The patch of target covered by this nanobody is mostly helical: a stretch near the N-terminus and part of a helix near the C-terminus, with a little loop at the edge. The target is a putative pterin-4-alpha-carbinolamine dehydratase from Rhodobacterales. All structures and effects described here come from computational prediction, and real binding may differ.

Target sequence: MSDILSDEARHLLLEPLLKNGWALAEGRDALVKTYKFDSFVDAFGWMTRVAMWAEKWDHHPAWRNVYKTVEVELWSHDLGGLCAQDAKLARKMDSLICQSC

Starting nanobody: QVQLVEYGGGSVQAGGYLRLSCVASGSLSIIDVIGWYRQAPGKERELVASILDNGGTVYADSVKGRFTISRDNAKNTVYLQMNSLKPEDTAVYYCAAILKSNLDAVYWGQGTQVTVSS

This is the structural model for those sequences.
Amino acid sequence: MSDILSDEARHLLLEPLLKNGWALAEGRDALVKTYKFDSFVDAFGWMTRVAMWAEKWDHHPAWRNVYKTVEVELWSHDLGGLCAQDAKLARKMDSLICQSC
Amino acid sequence: QVQLVEYGGGSVQAGGYLRLSCVASGSLSIIDVIGWYRQAPGKERELVASILDNGGTVYADSVKGRFTISRDNAKNTVYLQMNSLKPEDTAVYYCAAILKSNLDAVYWGQGTQVTVSS
């Protein structure tokens, strides 16, 4: 289990995510992003691919899916905030969106 | 473990340019993200620019359009090209990296002074 991100690590790990549509939750040390897909099957397929990595890394997102939309929140409940594994999963989520369809 | 050494600092007049280099003691392939911070006297250290393993870059708003970060994997070096320098760019510039093997640890260089006079 990683520690809460240090101030220096936050800048290096989080800034690229913030540039790519992630945001810090207001009033909480958590990352949030909403993904919109062309279809429900695309959304669910993407969630399935993410789930494989989440299980491999034993680090699971808080998320909800309504039709073509998936809302994601990442933070470490044990720590009460963001750790490096949250940033790692966030980058994997972005990478699993089709990059060269 | 990685050691980082900065080069290229110095004094220049406003409107001038400098190029900083950060040389890593090993291959850049072990680095998850590497970038530049700066700290002016009496101010907090701030991120200036960073570059990810996949080539993605991030810039602070205050330097966007004036500074460019790049990397040369063959030389294990990351560059910061600083153009249109302003007196408010005066600071000690530090290279910082996070390794793929341990994302919780930040490795720092010793820093190099950049001074921009009007």
């Amino acid at each position: 289990m990683s520690d809460i991100l240090s101030d220096e690590a936050r800048h290096l790990l989080l800034e690229p995510l913030l540039k790519n549509g992630w945001a810090l939750a207001e009033g909480r040390d958590a990352l949030v992003k909403t993904y919109k897909f062309d279809s429900f099957v695309d959304a669910f397929g993407w969630m399935t691919r993410v789930a494989m990595w989440a299980e491999k890394w034993d680090h699971h997102p808080a998320w909800r899916n309504v039709y073509k939309t998936v809302e994601v929140e990442l933070w470490s409940h044990d720590l009460g905030g963001l750790c490096a594994q949250d940033a790692k999963l966030a980058r994997k989520m972005d990478s699993l969106i089709c990059q060269s369809c | 473990q990685v050691q980082l050494v900065e080069y290229g600092g110095g004094s220049v007049q406003a409107g001038g340019y400098l190029r900083l280099s950060c040389v890593a003691s090993g291959s850049l392939s072990i680095i998850d993200v590497i970038g530049w911070y700066r700290q002016a006297p009496g101010k907090e250290r701030e991120l200036v620019a960073s570059i990810l393993d996949n080539g993605g870059t991030v810039y602070a708003d205050s330097v966007k359009g004036r500074f460019t970060i790049s990397r040369d994997n063959a030389k294990n070096t990351v560059y910061l090209q600083m153009n249109s320098l302003k007196p408010e760019d005066t600071a000690v510039y530090y290279c910082a990296a996070i390794l793929k093997s341990n994302l919780d640890a930040v490795y720092w260089g010793q820093g190099t002074q950049v001074t921009v006079s009007s």

Residues are numbered sequentially along each chain, without an antibody numbering scheme. The target presents hydrophobic Ala9, Leu12, Leu13 and Pro16 among charged residues such as Glu8, Glu15, Lys19, Lys88 and Arg91. Each variant is made from the template, the best design so far, and compared with it. Mutations always refer to the binder.

## Variant 1: p.Ile98Pro

We begin with p.Ile98Pro in CDR3, which diminishes predicted binding. The isoleucine rests against the target's Ala9, Leu12 and Leu13, whereas the proline variant has no reliable docking position. Proline probably covers less of this hydrophobic patch and may also constrain the loop's backbone.

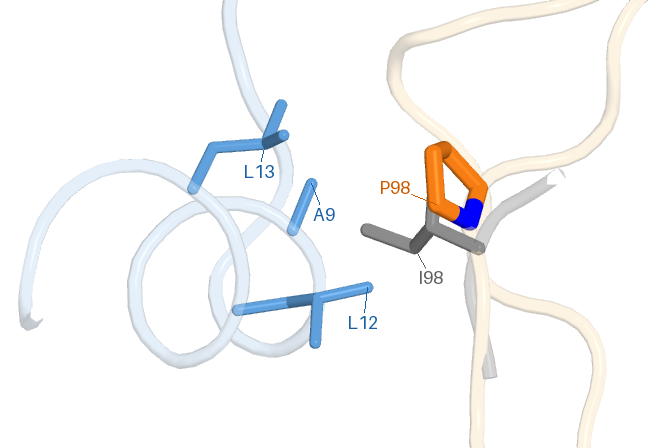
The p.Ile98Pro site beside target Ala9, Leu12 and Leu13, with the old side chain gray, the new one orange and target residues blue. These views use one predicted model apiece and draw its polar contacts as dashes; some don't hold up in repeat predictions, and the text doesn't count them.

## Variant 2: p.Leu103Trp

With p.Leu103Trp installed in CDR3, the nanobody is predicted to be a superior binder. Leucine reaches the target's Ala84 and Lys88; tryptophan keeps both and adds Leu13, Ala87 and Arg91. Its broad ring plausibly suits a surface made of small alanines and the long carbon stems of lysine and arginine, and it spans both helices. This becomes the template.

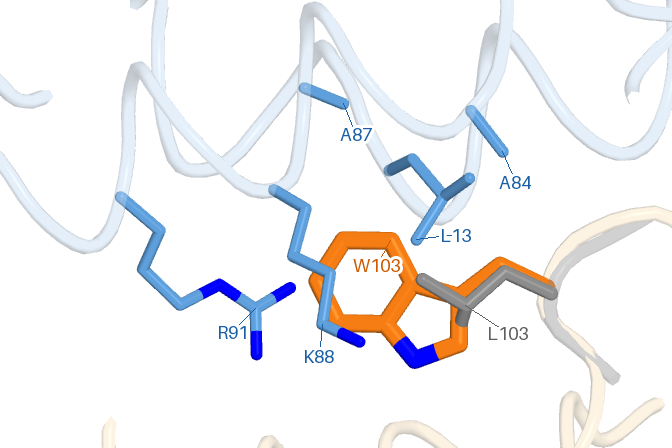
Close-up of p.Leu103Trp with target Leu13, Ala84, Ala87, Lys88 and Arg91.

## Variant 3: p.Val33Leu, p.Ser50Val, p.Leu52Phe, p.Val58Thr

This variant, combining p.Val33Leu in CDR1 with p.Ser50Val, p.Leu52Phe and p.Val58Thr in CDR2, is predicted to bind less avidly than the template. Leu33 still meets the target's Leu12, and Val50 only grazes Leu12 and Pro16. Phe52 keeps target Pro16 and adds Arg91, while Thr58 trades Glu15 for Lys19. The contacts reveal no clear culprit.

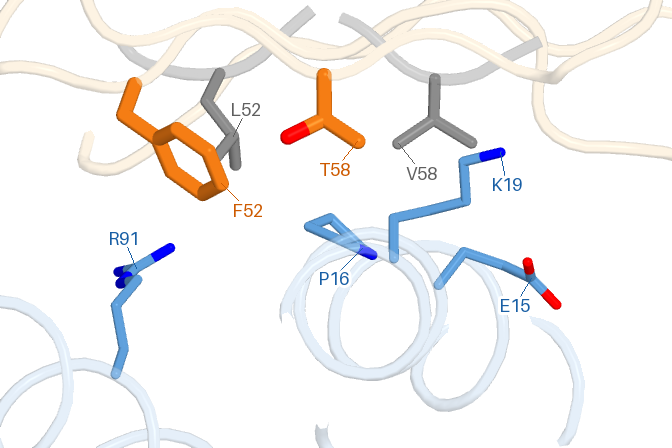
The p.Val58Thr and p.Leu52Phe sites with target Glu15, Pro16, Lys19 and Arg91.

## Variant 4: p.Val106Tyr

With p.Val106Tyr in CDR3, the modelled association deteriorates sharply. Valine sits against the target's Glu8 and Ala9, and with tyrosine no convincing complex emerges. A long, rigid aromatic group may be too much to fit so close to the helix.

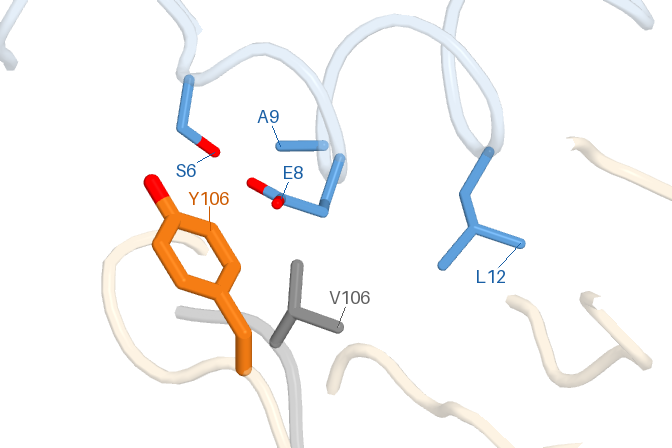
The p.Val106Tyr variant laid onto the earlier pose, near target Ser6, Glu8, Ala9 and Leu12.

## Variant 5: p.Asp32Trp

The p.Asp32Trp change in CDR1 seems to hurt predicted binding. Aspartate forms a salt bridge with the target's Arg91, whereas tryptophan simply lies against it. The binder's Asp53 picks up a salt bridge to that arginine, but the variant still falls short, suggesting that position 32 is better filled by a small polar partner.

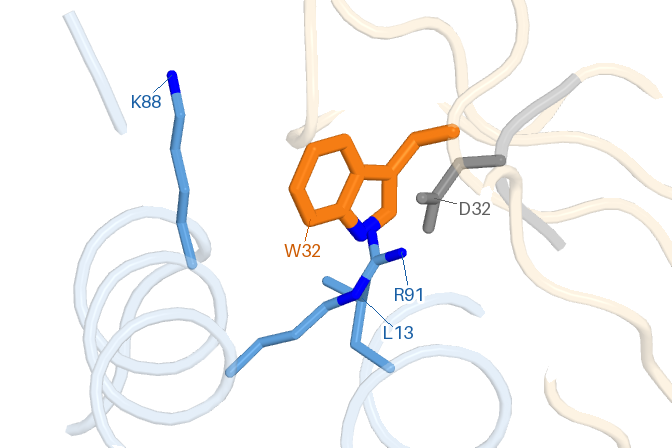
Close-up of p.Asp32Trp with target Leu13, Lys88 and Arg91.

## Variant 6: p.Ile30Ser, p.Asp32Leu, p.Asn102Asp, p.Trp103Leu

With p.Ile30Ser and p.Asp32Leu in CDR1, plus p.Asn102Asp and p.Trp103Leu in CDR3, predicted engagement fades markedly. No dependable pose remains. The binder's Ile30 and Asn102 have no stable target contacts in the template, but the other two mutations remove the salt bridge to target Arg91 and the ring beside it. That double loss is a plausible cause, though untested on its own.

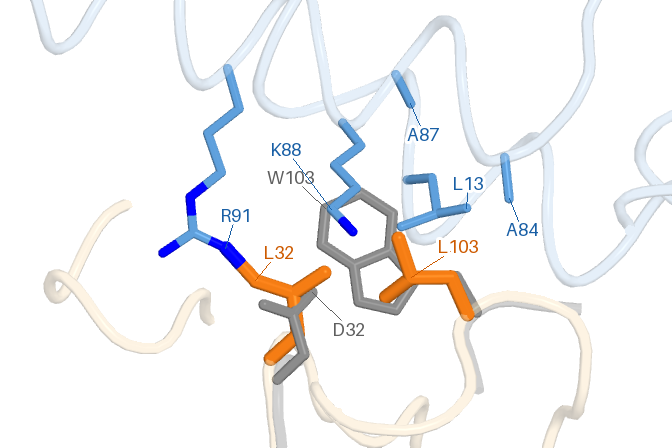
The p.Trp103Leu and p.Asp32Leu sites with target Leu13, Ala84, Ala87, Lys88 and Arg91.

## Variant 7: p.Ile30Gly, p.Asp32Leu, p.Lys100Arg, p.Trp103Leu

Here p.Asp32Leu and p.Trp103Leu are joined by p.Ile30Gly and, in CDR3, p.Lys100Arg. Predicted binding is greatly diminished, again without a credible pose. The binder's Lys100, like Ile30, has no lasting hold on the target. The repeat strengthens the suspicion that the two shared mutations near target Arg91 are responsible.

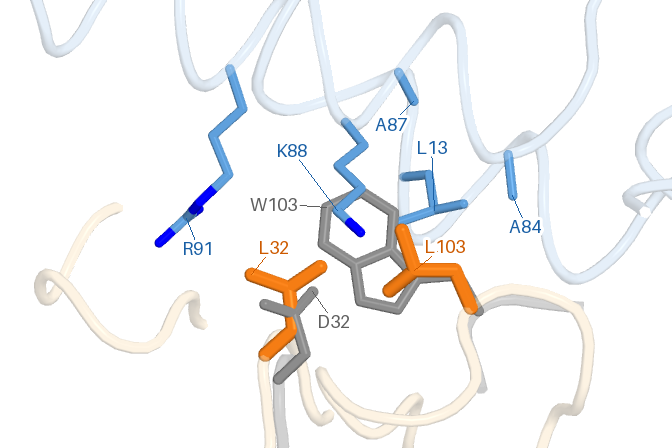
Target Leu13, Ala84, Ala87, Lys88 and Arg91 around p.Trp103Leu and p.Asp32Leu.

## Variant 8: p.Val33Thr

Carrying p.Val33Thr, the nanobody is expected to be an inferior binder. Both side chains touch the target's Leu12 and have nearly the same shape. Threonine swaps a methyl for a hydroxyl, however, which is probably a poor trade next to a leucine that offers no hydrogen bond.

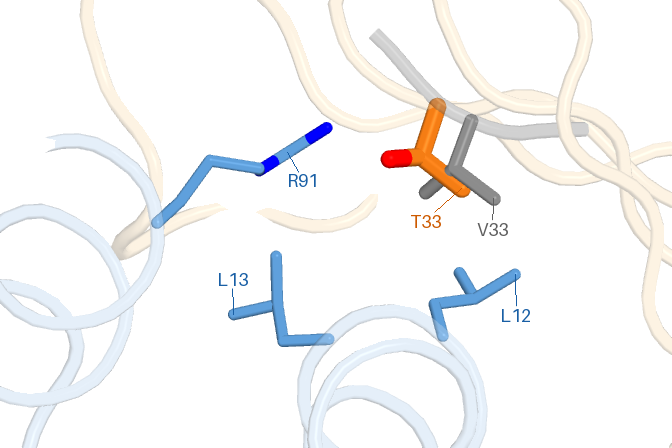
Close-up of p.Val33Thr with target Leu12, Leu13 and Arg91.

## Variant 9: p.Ser50Gly

The p.Ser50Gly variant is predicted to bind far less avidly than the template, and cannot be placed on the target with confidence. Serine only brushes the target's Leu12, so contacts do not explain so large an effect. Glycine's flexibility may unsettle the start of CDR2.

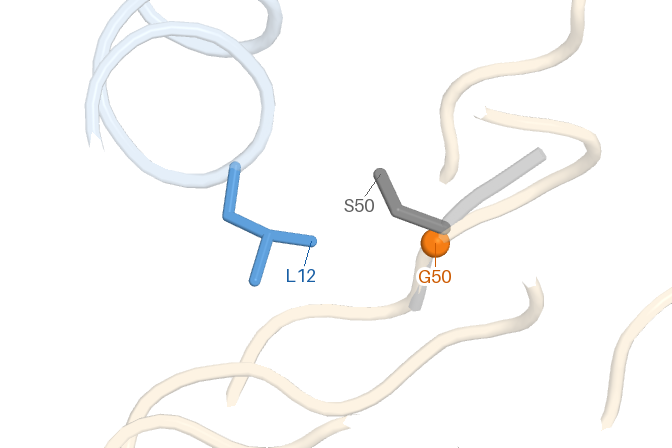
The p.Ser50Gly site beside target Leu12.

## Variant 10: p.Ile30Asp, p.Val33Ile, p.Trp103Leu, p.Ala105Pro

With p.Ile30Asp and p.Val33Ile in CDR1, and p.Trp103Leu and p.Ala105Pro in CDR3, the computed association deteriorates badly. No trustworthy pose is found. The variant gives up the tryptophan's broad contact, enlarges a neighbor of target Leu12 and may stiffen CDR3 at a position without steady contacts. The starting design docks with Leu103, so that reversal is unlikely to be the whole story.

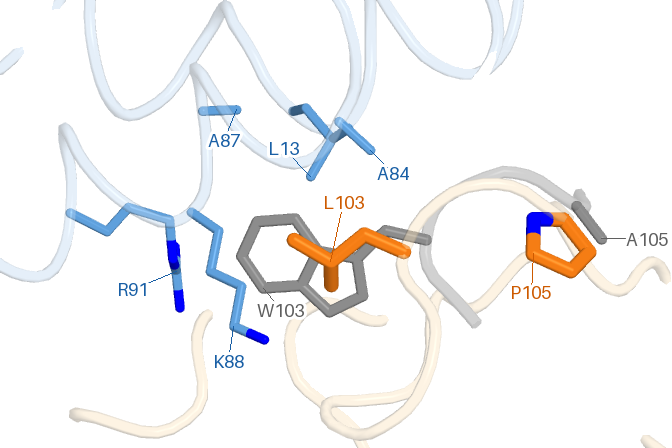
The p.Trp103Leu and p.Ala105Pro sites with target Leu13, Ala84, Ala87, Lys88 and Arg91.

## Variant 11: p.Trp103Asp

The p.Trp103Asp change seems to hurt predicted binding severely, leaving no well-defined complex. An acid might look attractive near the target's Lys88 and Arg91, but the tryptophan also covers Leu13, Ala84 and Ala87. The order here, tryptophan over leucine over aspartate, suggests that nonpolar area matters more than opposite charge.

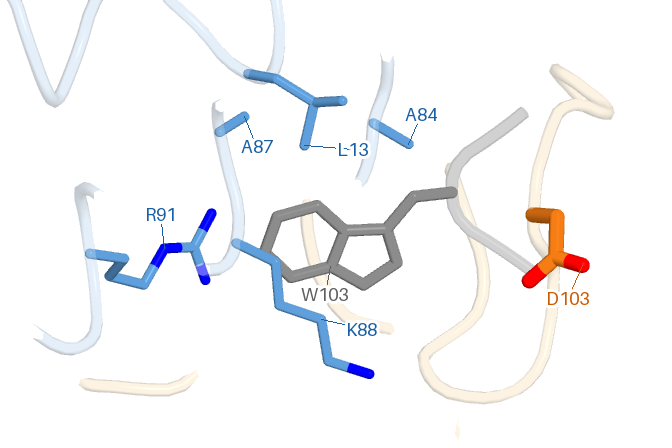
The p.Trp103Asp variant laid onto the earlier pose, with target Leu13, Ala84, Ala87, Lys88 and Arg91.

## Variant 12: p.Val33Leu

With p.Val33Leu alone, modelled engagement fades. Leucine keeps valine's contact with target Leu12, and the binder's Val106 now reaches Leu12 too. However, framework residue Tyr37 loses its hydrogen bond to the backbone of target Glu8. The longer side chain may nudge the binder into a less comfortable seat.

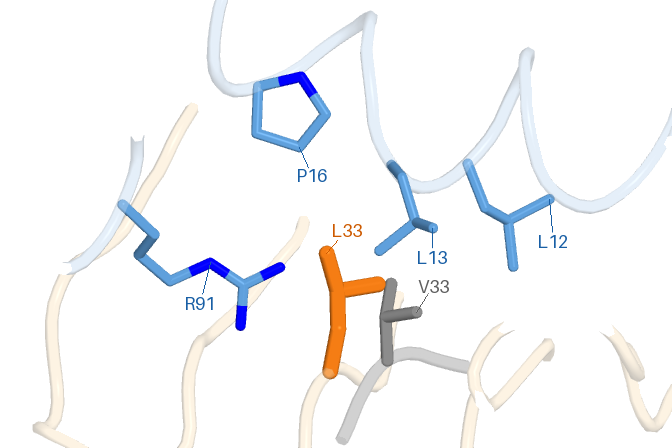
Close-up of p.Val33Leu with target Leu12, Leu13, Pro16 and Arg91.

## Variant 13: p.Leu52Val, p.Thr57Val, p.Val58Ile, p.Ala96Pro

Next come p.Leu52Val, p.Thr57Val and p.Val58Ile in CDR2, with p.Ala96Pro in CDR3. Together they diminish predicted binding. Position 52 leaves target Pro16 for Arg91, position 57 loses a faint touch on Lys19, and position 58 exchanges Glu15 for Lys19. Pro96 and Val106 settle against target Leu12.

Meanwhile, the framework's Tyr37 loses its hydrogen bond to target Glu8, and Leu47 and Trp108 come away from Glu15 and Glu8, respectively. This looks like a shift of the whole binder, which cannot be pinned on one mutation.

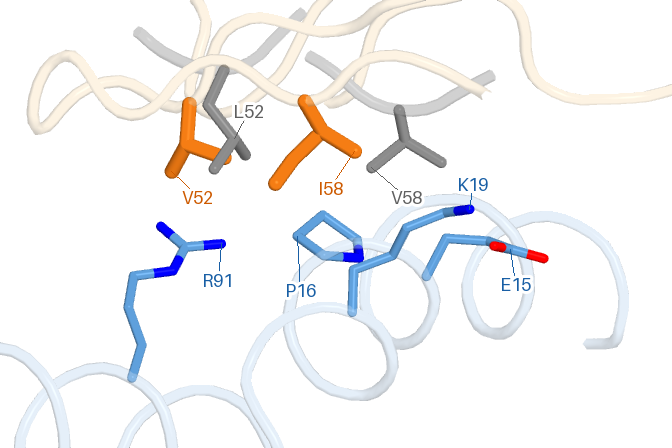
The p.Val58Ile and p.Leu52Val sites with target Glu15, Pro16, Lys19 and Arg91.

## Variant 14: p.Asp104Arg

With p.Asp104Arg in CDR3, the nanobody is predicted to be a weaker binder. Aspartate only skims the target's Ser2, Asp3 and Ala84, while arginine lies against Asp3 and forms a salt bridge with it. The contacts alone do not explain the decline; an exposed ion pair on a terminal loop may simply be worth little.

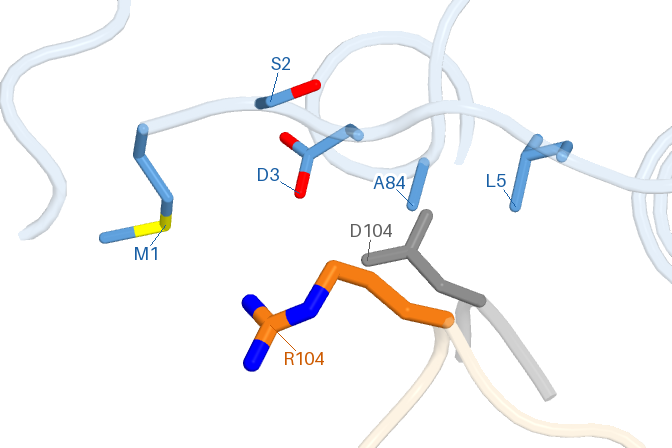
Close-up of p.Asp104Arg with target Met1, Ser2, Asp3, Leu5 and Ala84.

## Variant 15: p.Asp32Thr, p.Val58Ile, p.Ala96Leu, p.Ala105Val

The variant with p.Asp32Thr, p.Val58Ile, p.Ala96Leu and p.Ala105Val is expected to bind more avidly than the template. Thr32 hydrogen bonds to the target's Arg91, and the binder's Asp53 takes over the salt bridge. Ile58 keeps target Glu15 and Pro16 and adds Lys19. Leu96 lies against target Glu8 and Leu12, where alanine hardly reached Leu12, and Val105 makes no steady contact.

In the framework, Tyr37 switches its hydrogen bond from the target's Glu8 backbone to His11, and Leu47 leaves Glu15. Fuller hydrophobic packing with Arg91 still satisfied could explain the gain, but no single mutation can claim it. All four enter the template.

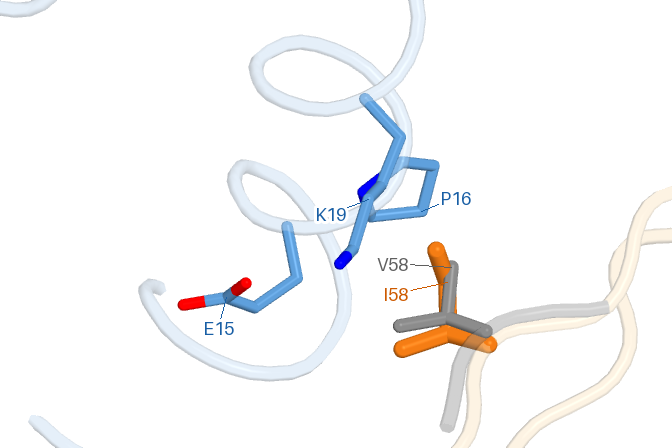
The p.Val58Ile site with target Glu15, Pro16 and Lys19.

## Variant 16: p.Ile98Phe

With p.Ile98Phe, the predicted association deteriorates steeply, and no reliable pose survives. Phenylalanine is hydrophobic too, but its flat ring probably cannot fit where isoleucine meets target Ala9, Leu12 and Leu13. Taken with the proline result, this points to a site that selects for shape.

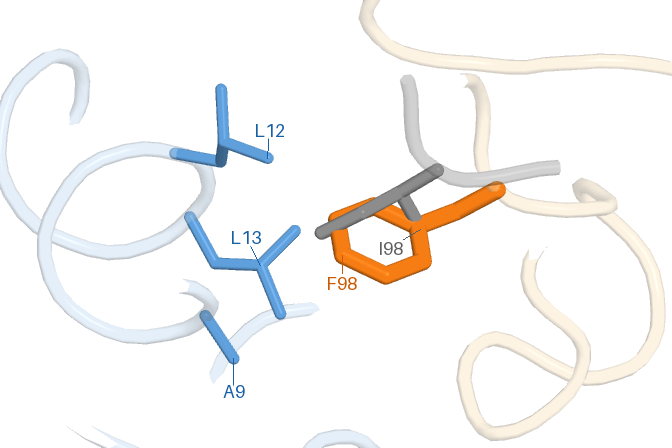
Close-up of p.Ile98Phe with target Ala9, Leu12 and Leu13.

## Variant 17: p.Val33Trp

The p.Val33Trp change seems to do serious harm to modelled binding. Valine's contact with target Leu12 gives way to a complex with no clear arrangement. Since even leucine is disfavored here, tryptophan most likely overfills a tight space.

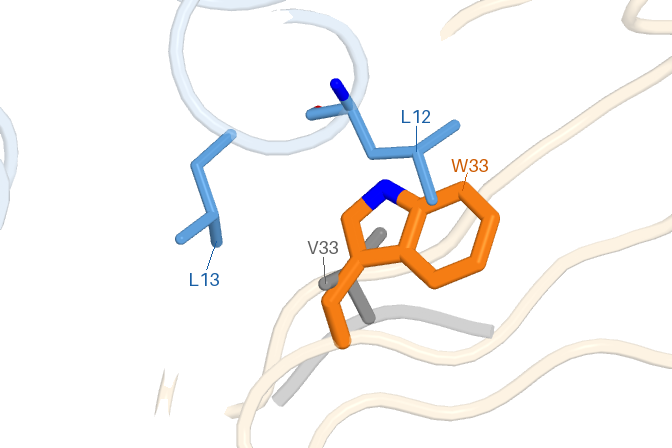
The p.Val33Trp site beside target Leu12 and Leu13.

## Variant 18: p.Val106Ile

With p.Val106Ile, predicted engagement intensifies. Isoleucine touches the same target residues as valine, Glu8 and Ala9. Elsewhere, some packing is lost: binder Tyr37 against His11, Leu96 against Glu8 and Ile98 against Ala9. The contacts therefore do not account for the gain, though one extra carbon may fill the space better without tyrosine's bulk. The mutation is kept.

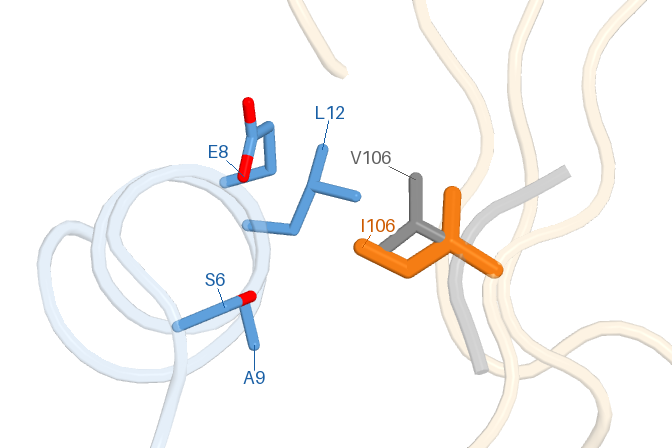
Close-up of p.Val106Ile with target Ser6, Glu8, Ala9 and Leu12.

## The resulting design

The best design carries p.Asp32Thr, p.Val58Ile, p.Ala96Leu, p.Leu103Trp, p.Ala105Val and p.Val106Ile. It is predicted to bind far better than the starting nanobody, with a confidently modelled interface.

Final nanobody: QVQLVEYGGGSVQAGGYLRLSCVASGSLSIITVIGWYRQAPGKERELVASILDNGGTIYADSVKGRFTISRDNAKNTVYLQMNSLKPEDTAVYYCLAILKSNWDVIYWGQGTQVTVSS

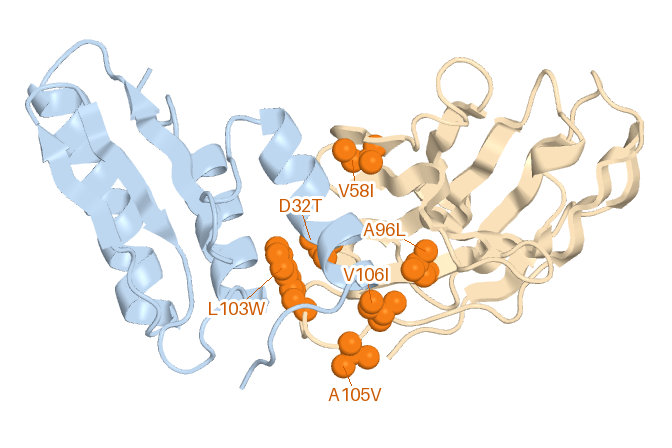
The whole final complex, with the target pale blue, the binder pale orange and side chains that differ from the start as orange spheres.

## What this target wants

The predictions favor closely fitted aliphatic side chains along the target's N-terminal helix. The binder's Val33, Leu96 and Ile98 gather around Leu12, Ile106 covers Glu8 and Ala9, and Leu52 and Ile58 meet Pro16. Framework residues complete that face, with Tyr37 hydrogen bonding to target His11 and Trp108 resting on Glu8.

On the other helix, they favor a large aromatic at binder position 103, spanning target Leu13, Ala87, Lys88 and Arg91. That arginine is also served by polar partners, here the binder's Thr32 and Asp53.

The predictions argue against aromatics at binder positions 32, 33, 98 and 106, proline at 98, glycine at 50, and a longer or more polar residue at 33. They also disfavor charges chosen just to match a neighbor, as with aspartate at 103 or arginine at 104.